# Designing a nanobody against a bacterial DNA primase

The target is a DNA primase from Eubacteriales, possibly a single domain of it. The binder is a 112-residue nanobody.

Target sequence: MNLFQNVKYGVNCREAAERYGVSINRQGKALCPFHNDRHPSLYVADDHFYCFACGAHGDVIDFAANFFDLPLYEAAQRLAADFGVDAKPAADKGSS

Starting nanobody: EVQLVESGGGLVQAGGSLRLSCVASGIIDDDDALAWYRQPPGNERDWVATIVEDETYYADSVKGRFTVSRDNAKNTLYLQMNSLEPEDTATYYCWDAEGRIWGQGTLVTVSS

The two are predicted to dock like this:
């Protein structure tokens, strides 16, 4: 498996959101960090998120990319480092 | 396995109305968020509206003009578009948050 698959399947989206300071209530909702919202509108599940009020959505890598304003590859690297997931590329081609 | 099929698009004059439908081929739970997005020609896909349970949410550009609703008996999501403007011209897509799937899109063209 490559970096993206290792992170997508190895990092819980809810746990990542909480680690980065997003408070998720018992219904799985939170204040959305991606737009200015005074009411919980972000739904965060184990493997994805969706904001009902601004349409932001995706898997845990999309979450980190939006949260830190990073390209997807760098967001995946950040998650792998933070959660101790294998960040090595699956390919042996030696290209960067 | 769930598929989404949009319909109801077409050519309409500015100020007119149009209702889009999105039929799901599987069961849609009330807690599954369903949304409409649109992609204007040559632009990125923009969020339009969401319905989840009994709550609805709208982009500022469509508030007061568009209404999202669903009919669970028919597994169908609707978008009622009123007071249409040329800027509403786009391909409209429905989206299922839990399945993370898109429909194929239906084109809406609003002429001035």
């Amino acid at each position: 498996m490559n970096l993206f698959q290792n992170v997508k399947y190895g990092v819980n989206c809810r746990e990542a959101a909480e680690r980065y300071g997003v408070s998720i209530n018992r219904q799985g909702k939170a204040l959305c960090p991606f737009h200015n919202d005074r009411h919980p509108s972000l739904y965060v599940a184990d493997d994805h998120f969706y904001c009902f009020a601004c349409g932001a959505h995706g898997d845990v890598i999309d979450f980190a990319a939006n949260f830190f304003d990073l390209p997807l590859y760098e967001a995946a690297q950040r998650l792998a480092a933070d959660f101790g997931v294998d960040a090595k590329p699956a390919a042996d081609k030696g290209s960067s | 396995e769930v598929q989404l099929v949009e319909s109801g698009g077409g050519l309409v004059q500015a100020g007119g109305s149009l209702r889009l439908s999105c039929v799901a081929s599987g069961i849609i739970d009330d807690d599954d968020a369903l949304a409409w997005y649109r992609q204007p020609p040559g632009n990125e896909r923009d969020w339009v509206a969401t319905i989840v349970e009994d709550e609805t949410y709208y982009a500022d550009s469509v508030k007061g003009r568009f209404t999202v609703s669903r009919d669970n008996a028919k597994n169908t999501l609707y978008l009622q578009m009123n007071s249409l403007e040329p800027e509403d011209t786009a391909t409209y897509y429905c989206w299922d948050a839990e399945g993370r799937i898109w429909g194929q899109g239906t084109l809406v063209t609003v002429s001035s």

Residues are numbered sequentially along each chain, not by an antibody scheme. All structures and outcomes here come from computation, and none is measured in an assay.

The starting design sits against strands and loops of the target. Binder Ala33 in CDR1 touches target Tyr50 and Phe52. In CDR2, Thr50 hydrogen-bonds to target Tyr50 and the Phe52 backbone, Val52 rests on target Phe52, and Tyr57 covers target Phe52 and Ala53.

In CDR3, Trp95 and Ala97 meet target Tyr50, with Trp95 also reaching target His57, while Arg100 forms a salt bridge with target Asp47. The framework adds Tyr37, Trp47 and Trp102 along the target's stretch from Ala53 to His57.

Each candidate mutates the baseline, meaning the best design so far. All mutations are in the binder.

## 1. p.Ala35Leu and p.Trp95Thr

The predicted affinity with p.Ala35Leu and p.Trp95Thr is a decline from the baseline. Binder Ala35 only grazes target Tyr50, whereas Trp95 lies against both that ring and target His57. The candidate has no reliable pose. Threonine may be too small to replace the indole, or leucine may crowd the site. The starting design stays.

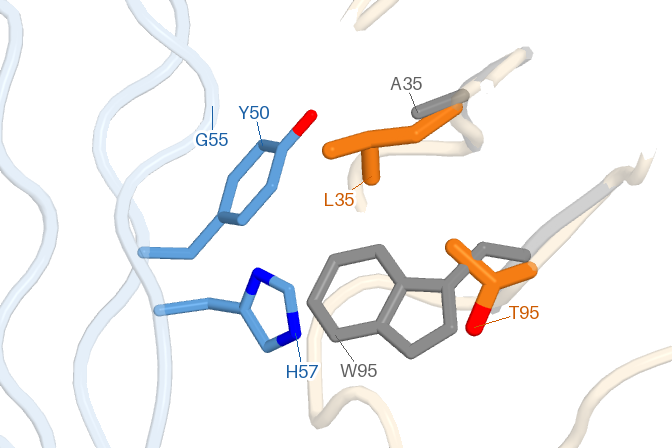
Binder p.Trp95Thr and p.Ala35Leu, overlaid on the earlier pose near target Tyr50, Gly55 and His57, with old side chains gray, new ones orange and target residues blue. In every panel, a dashed line is a polar contact in that particular model; the discussion ignores those that don't recur across predictions.

## 2. p.Asp31Thr and p.Val52Tyr

Together, p.Asp31Thr and p.Val52Tyr leave the nanobody a stronger predicted binder. Tyr52 keeps valine's contact with target Phe52, and its hydroxyl can reach further, adding a hydrogen bond to target Lys29. Binder Ala33 loses touch with Phe52, and position 31 makes no lasting contact either way. The tyrosine is the likelier contributor, though it is not isolated. Both mutations enter the baseline.

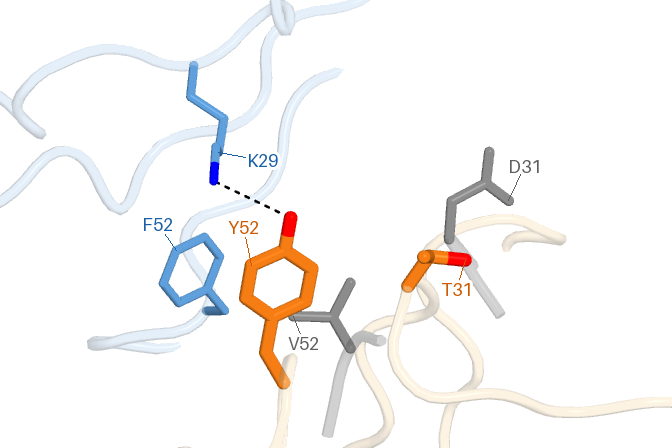
Binder p.Val52Tyr and p.Asp31Thr with target Lys29 and Phe52.

## 3. p.Tyr57Glu and p.Trp95Met

Predicted binding after p.Tyr57Glu and p.Trp95Met is sharply reduced. Binder Tyr57 covers target Phe52 and Ala53, a nonpolar patch that probably suits a charged glutamate poorly. Methionine also lacks the flat face that Trp95 offers target Tyr50 and His57. No dependable pose emerges, and the baseline stands.

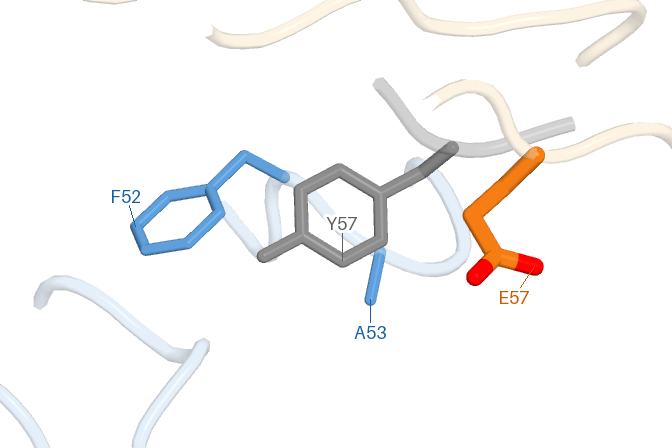
Binder p.Tyr57Glu with target Phe52 and Ala53.

## 4. p.Glu53Trp and p.Arg100Trp

Computed against the baseline, p.Glu53Trp with p.Arg100Trp is strongly negative for binding. Binder Glu53 only brushes target Lys29, while Arg100 pairs with target Asp47 and leans on His48. Tryptophan cannot form that salt bridge, and its bulk may fit badly at either position. The pose becomes uncertain, and neither mutation is kept.

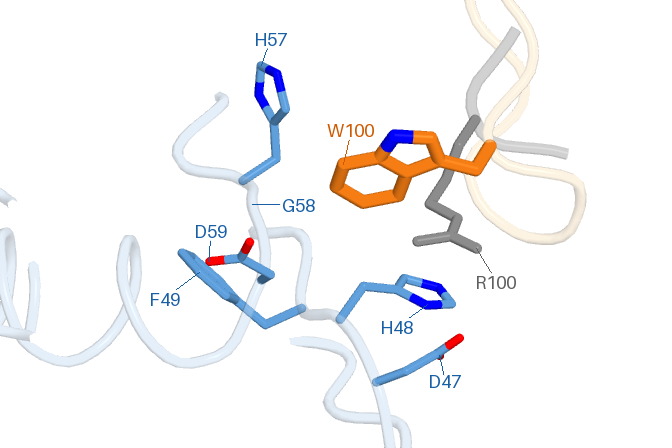
Binder p.Arg100Trp with target Asp47, His48, Phe49, His57, Gly58 and Asp59.

## 5. p.Ala97Tyr

The predicted affinity with p.Ala97Tyr is an improvement over the baseline. Alanine touches only target Tyr50, but tyrosine extends to target Gly55 and His57 too. Glycine has no side chain, so a ring can lie close against its backbone.

The neighbours adjust: binder Glu98 now packs against and hydrogen-bonds to target Tyr50, Trp95 leaves that ring, and Arg100 loses its salt bridge. The broader packing apparently outweighs these losses. This mutation acts alone, so it earns the credit and is carried forward.

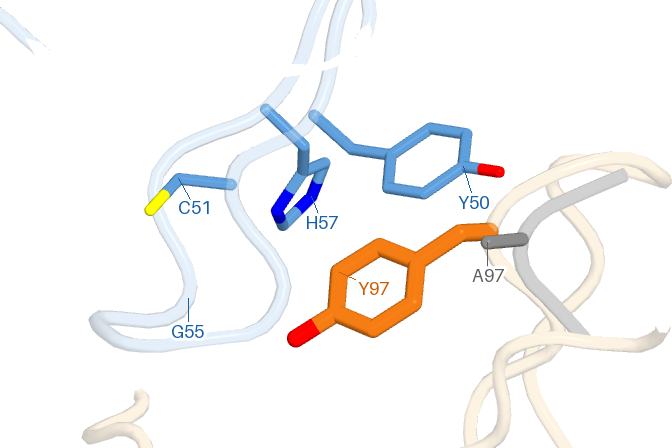
Binder p.Ala97Tyr with target Tyr50, Cys51, Gly55 and His57.

## 6. p.Ile28Glu and p.Gly99Arg

The pair p.Ile28Glu and p.Gly99Arg makes the nanobody a stronger binder in the model. Neither position, in CDR1 and CDR3 respectively, touches the target consistently before or after, so contacts do not explain the gain. Both join the baseline.

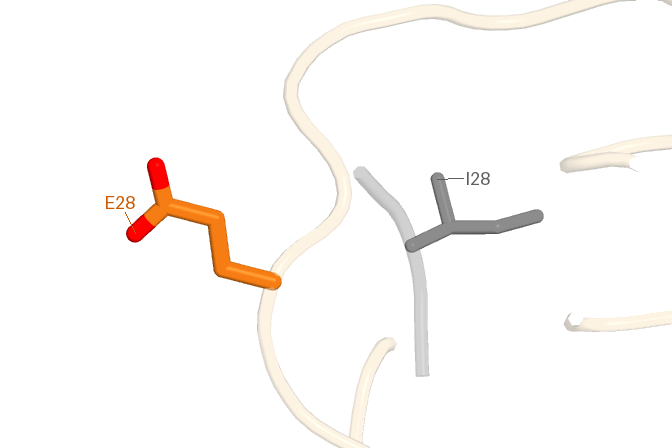
Binder p.Ile28Glu, with the old binder overlaid on the new pose and no target residue near enough to draw.

## 7. p.Glu28Ile and p.Tyr52Val

Binding after the reversions p.Glu28Ile and p.Tyr52Val is predicted to be reduced. Position 28 stays clear of the target. Binder Tyr52, which by now lacks its bond to target Lys29, packs against target Phe52, and so does valine. Binder Glu98 even gains a hydrogen bond to target His48. The contacts give no clear reason for the decline, and the baseline keeps Glu28 and Tyr52.

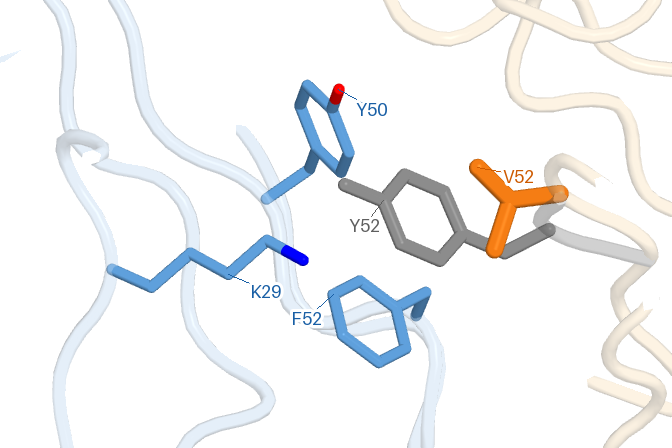
Binder p.Tyr52Val with target Lys29, Tyr50 and Phe52.

## 8. p.Trp95Leu and p.Tyr97His

In the computed comparison, p.Trp95Leu with p.Tyr97His is strongly negative for binding. Leucine loses Trp95's contact with target His57. Histidine still meets target Tyr50 but, unlike Tyr97, reaches neither Gly55 nor His57. Smaller side chains seem to leave this surface undercovered, and the baseline is retained.

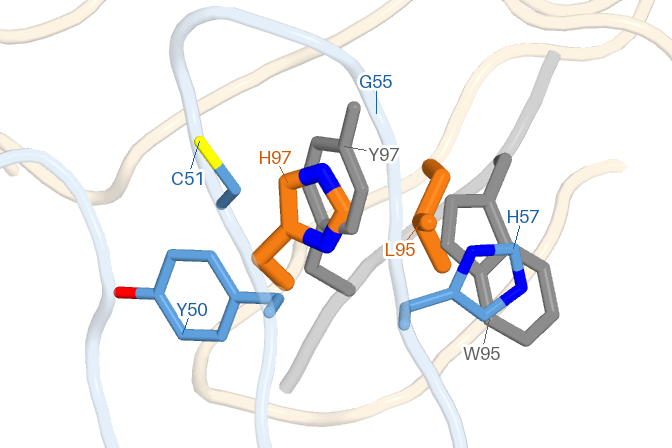
Binder p.Tyr97His and p.Trp95Leu with target Tyr50, Cys51, Gly55 and His57.

## 9. p.Tyr97Arg and p.Glu98Asp

The predicted affinity with p.Tyr97Arg and p.Glu98Asp is a steep decline from the baseline. Flexible, charged arginine replaces the ring spanning target Tyr50, Gly55 and His57. Aspartate, one carbon shorter than glutamate, may not reach target Tyr50 for the hydrogen bond. The model cannot place this candidate reliably, and both mutations are dropped.

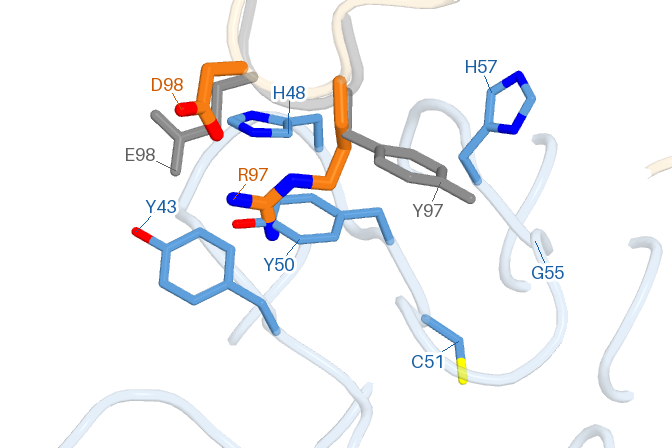
Binder p.Tyr97Arg and p.Glu98Asp, overlaid on the earlier pose near target Tyr43, His48, Tyr50, Cys51, Gly55 and His57.

## 10. p.Tyr57Ile and p.Trp95His

Combining p.Tyr57Ile and p.Trp95His leaves a much weaker predicted binder. Isoleucine is nonpolar but lacks the ring that covers target Phe52 and Ala53. Histidine is aromatic but offers target His57 less surface than tryptophan. Either loss could account for the unsettled pose, and the baseline holds.

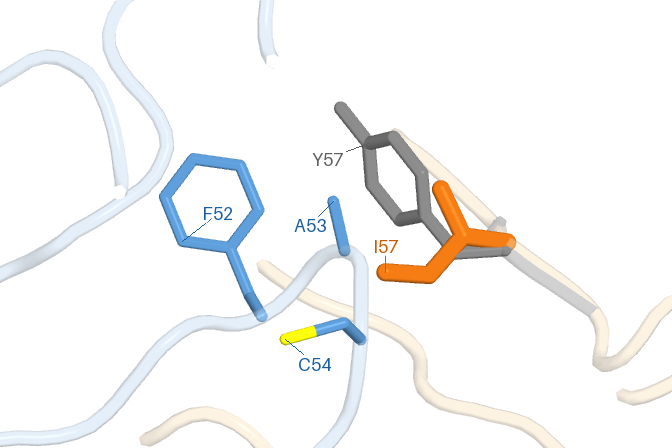
Binder p.Tyr57Ile, overlaid on the earlier pose near target Phe52, Ala53 and Cys54.

## 11. p.Ala33Val and p.Tyr57Ile

Modelled binding after p.Ala33Val and p.Tyr57Ile is greatly reduced, with no trustworthy pose. Binder Ala33 sits against target Tyr50, where a branched side chain may not fit. Isoleucine again removes the ring beside target Phe52 and Ala53, and this time keeping Trp95 does not prevent the decline. Neither mutation is adopted.

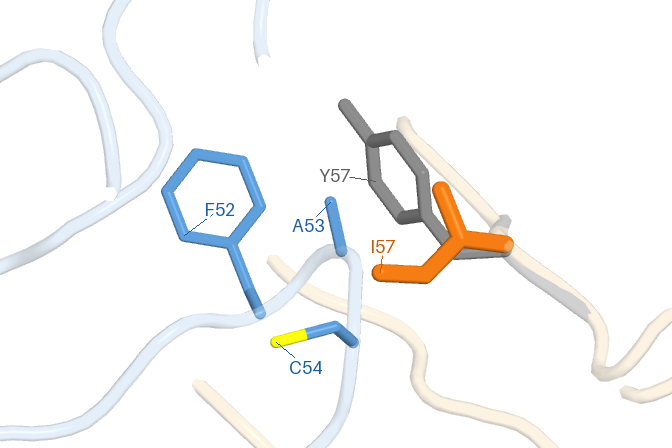
Binder p.Tyr57Ile, superposed on the earlier pose beside target Phe52, Ala53 and Cys54.

## 12. p.Tyr52Lys and p.Tyr97Thr

Computed against the baseline, p.Tyr52Lys with p.Tyr97Thr is heavily negative for binding. Lysine brings a positive charge to the contact with target Phe52, not far from target Lys29. Threonine is probably too short to span target Tyr50, Gly55 and His57. Without a credible pose these remain inferences, and both tyrosines stay.

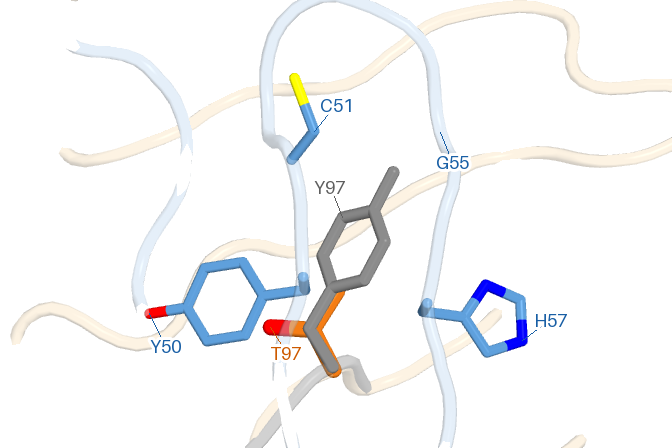
Binder p.Tyr97Thr, overlaid on the earlier pose near target Tyr50, Cys51, Gly55 and His57.

## 13. p.Ala33Thr and p.Tyr57Met

The expected affinity with p.Ala33Thr and p.Tyr57Met is a large decline from the baseline. Threonine adds branching and polarity where alanine meets target Tyr50. Methionine has length but no rigid face to lay over target Phe52 and Ala53. The placement is unreliable, either change could be responsible, and both are discarded.

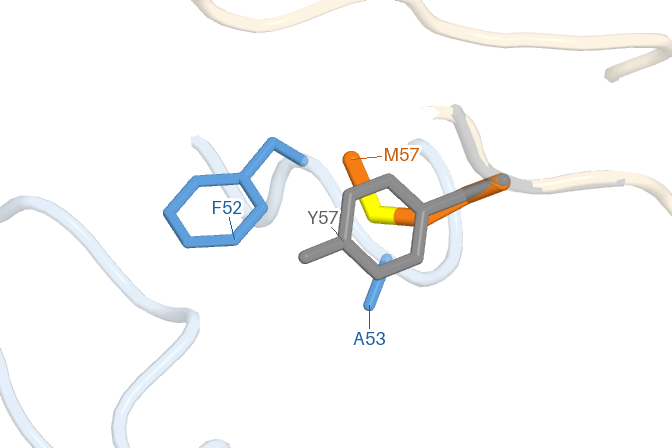
Binder p.Tyr57Met, overlaid on the earlier pose near target Phe52 and Ala53.

## 14. p.Glu55Met

On its own, p.Glu55Met leaves the nanobody a far weaker predicted binder, without a dependable pose. Binder Glu55 has no persistent target contact, so the contacts offer no explanation. Its charge might help shape CDR2, but that is conjecture. Glu55 remains.

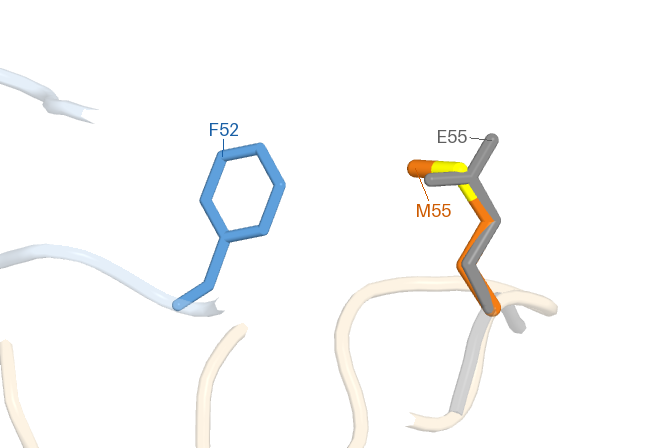
Binder p.Glu55Met, overlaid on the earlier pose near target Phe52.

## 15. p.Ala33Val and p.Tyr57Pro

Predicted binding after p.Ala33Val and p.Tyr57Pro is severely reduced, and the pose is again uncertain. Valine may crowd target Tyr50. Proline removes the aromatic cover from target Phe52 and Ala53, and it also constrains the binder's backbone. The baseline is unchanged.

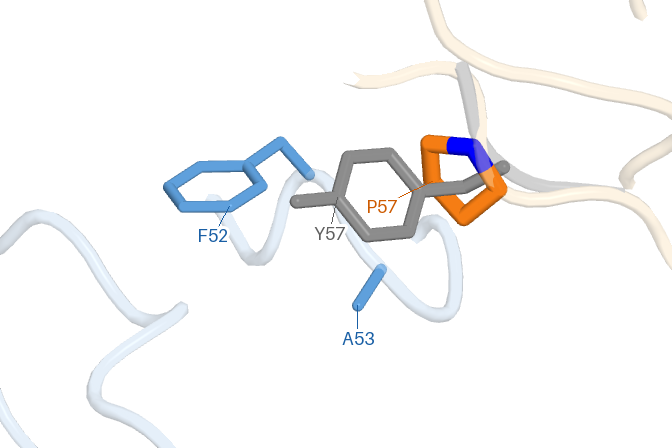
Binder p.Tyr57Pro, overlaid on the earlier pose near target Phe52 and Ala53.

## 16. p.Asp30Ser and p.Thr50Ser

The computed outcome of p.Asp30Ser with p.Thr50Ser is positive for binding. Binder Ser50 lacks threonine's methyl group but preserves both the packing against target Phe52 and the hydrogen bond to its backbone. Position 30 has no stable contact either way. The contacts do not reveal why the pair helps, and both mutations are kept.

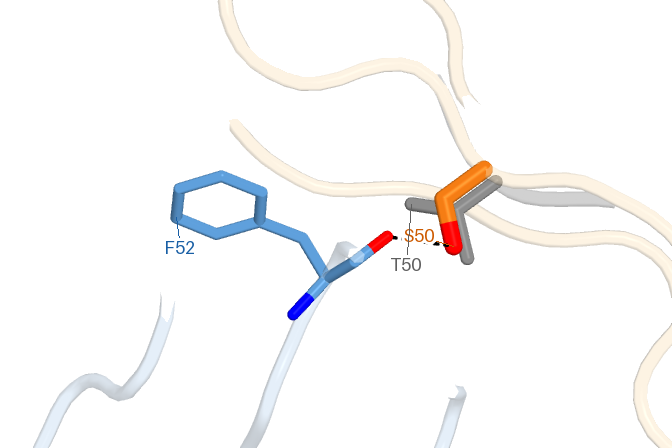
Binder p.Thr50Ser with target Phe52.

## What this target wants from a binder

Candidate 16 is the best design overall, with a confidently modelled interface and far better predicted binding than the start. It carries p.Ile28Glu, p.Asp30Ser, p.Asp31Thr, p.Thr50Ser, p.Val52Tyr, p.Ala97Tyr and p.Gly99Arg.

Final nanobody: EVQLVESGGGLVQAGGSLRLSCVASGIEDSTDALAWYRQPPGNERDWVASIYEDETYYADSVKGRFTVSRDNAKNTLYLQMNSLEPEDTATYYCWDYERRIWGQGTLVTVSS

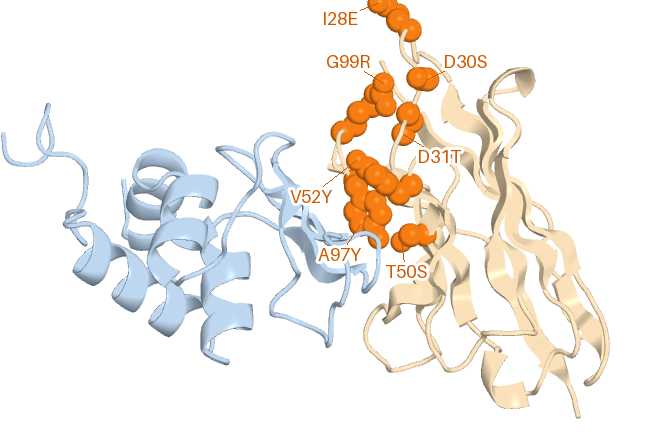
The whole final complex, with the target pale blue, the binder pale orange and side chains that differ from the start as orange spheres.

The predictions favor broad aromatic side chains over the target's surface from Tyr50 to His57. The clearest case is binder Tyr97, which in the final model lies against target Tyr50, Phe52 and Gly55. Binder Tyr52 and Tyr57 pack against target Phe52, and Trp95 against target His57. Framework Tyr37, Trp47 and Trp102 complete the cover, though they are never varied.

Around those rings, the favored design has a small Ala33 and a hydrogen-bonding Glu98 at target Tyr50, and a small hydroxyl side chain at binder position 50 for the target Phe52 backbone. Binder Arg100 rests on target His48, and its salt bridge appears dispensable.

The predictions argue against replacing binder Tyr57, Trp95 or Tyr97 with smaller or charged residues, and against enlarging Ala33, although all those losses come from paired mutations. They also disfavor methionine in place of binder Glu55, a reminder that a residue can matter without steadily touching the target.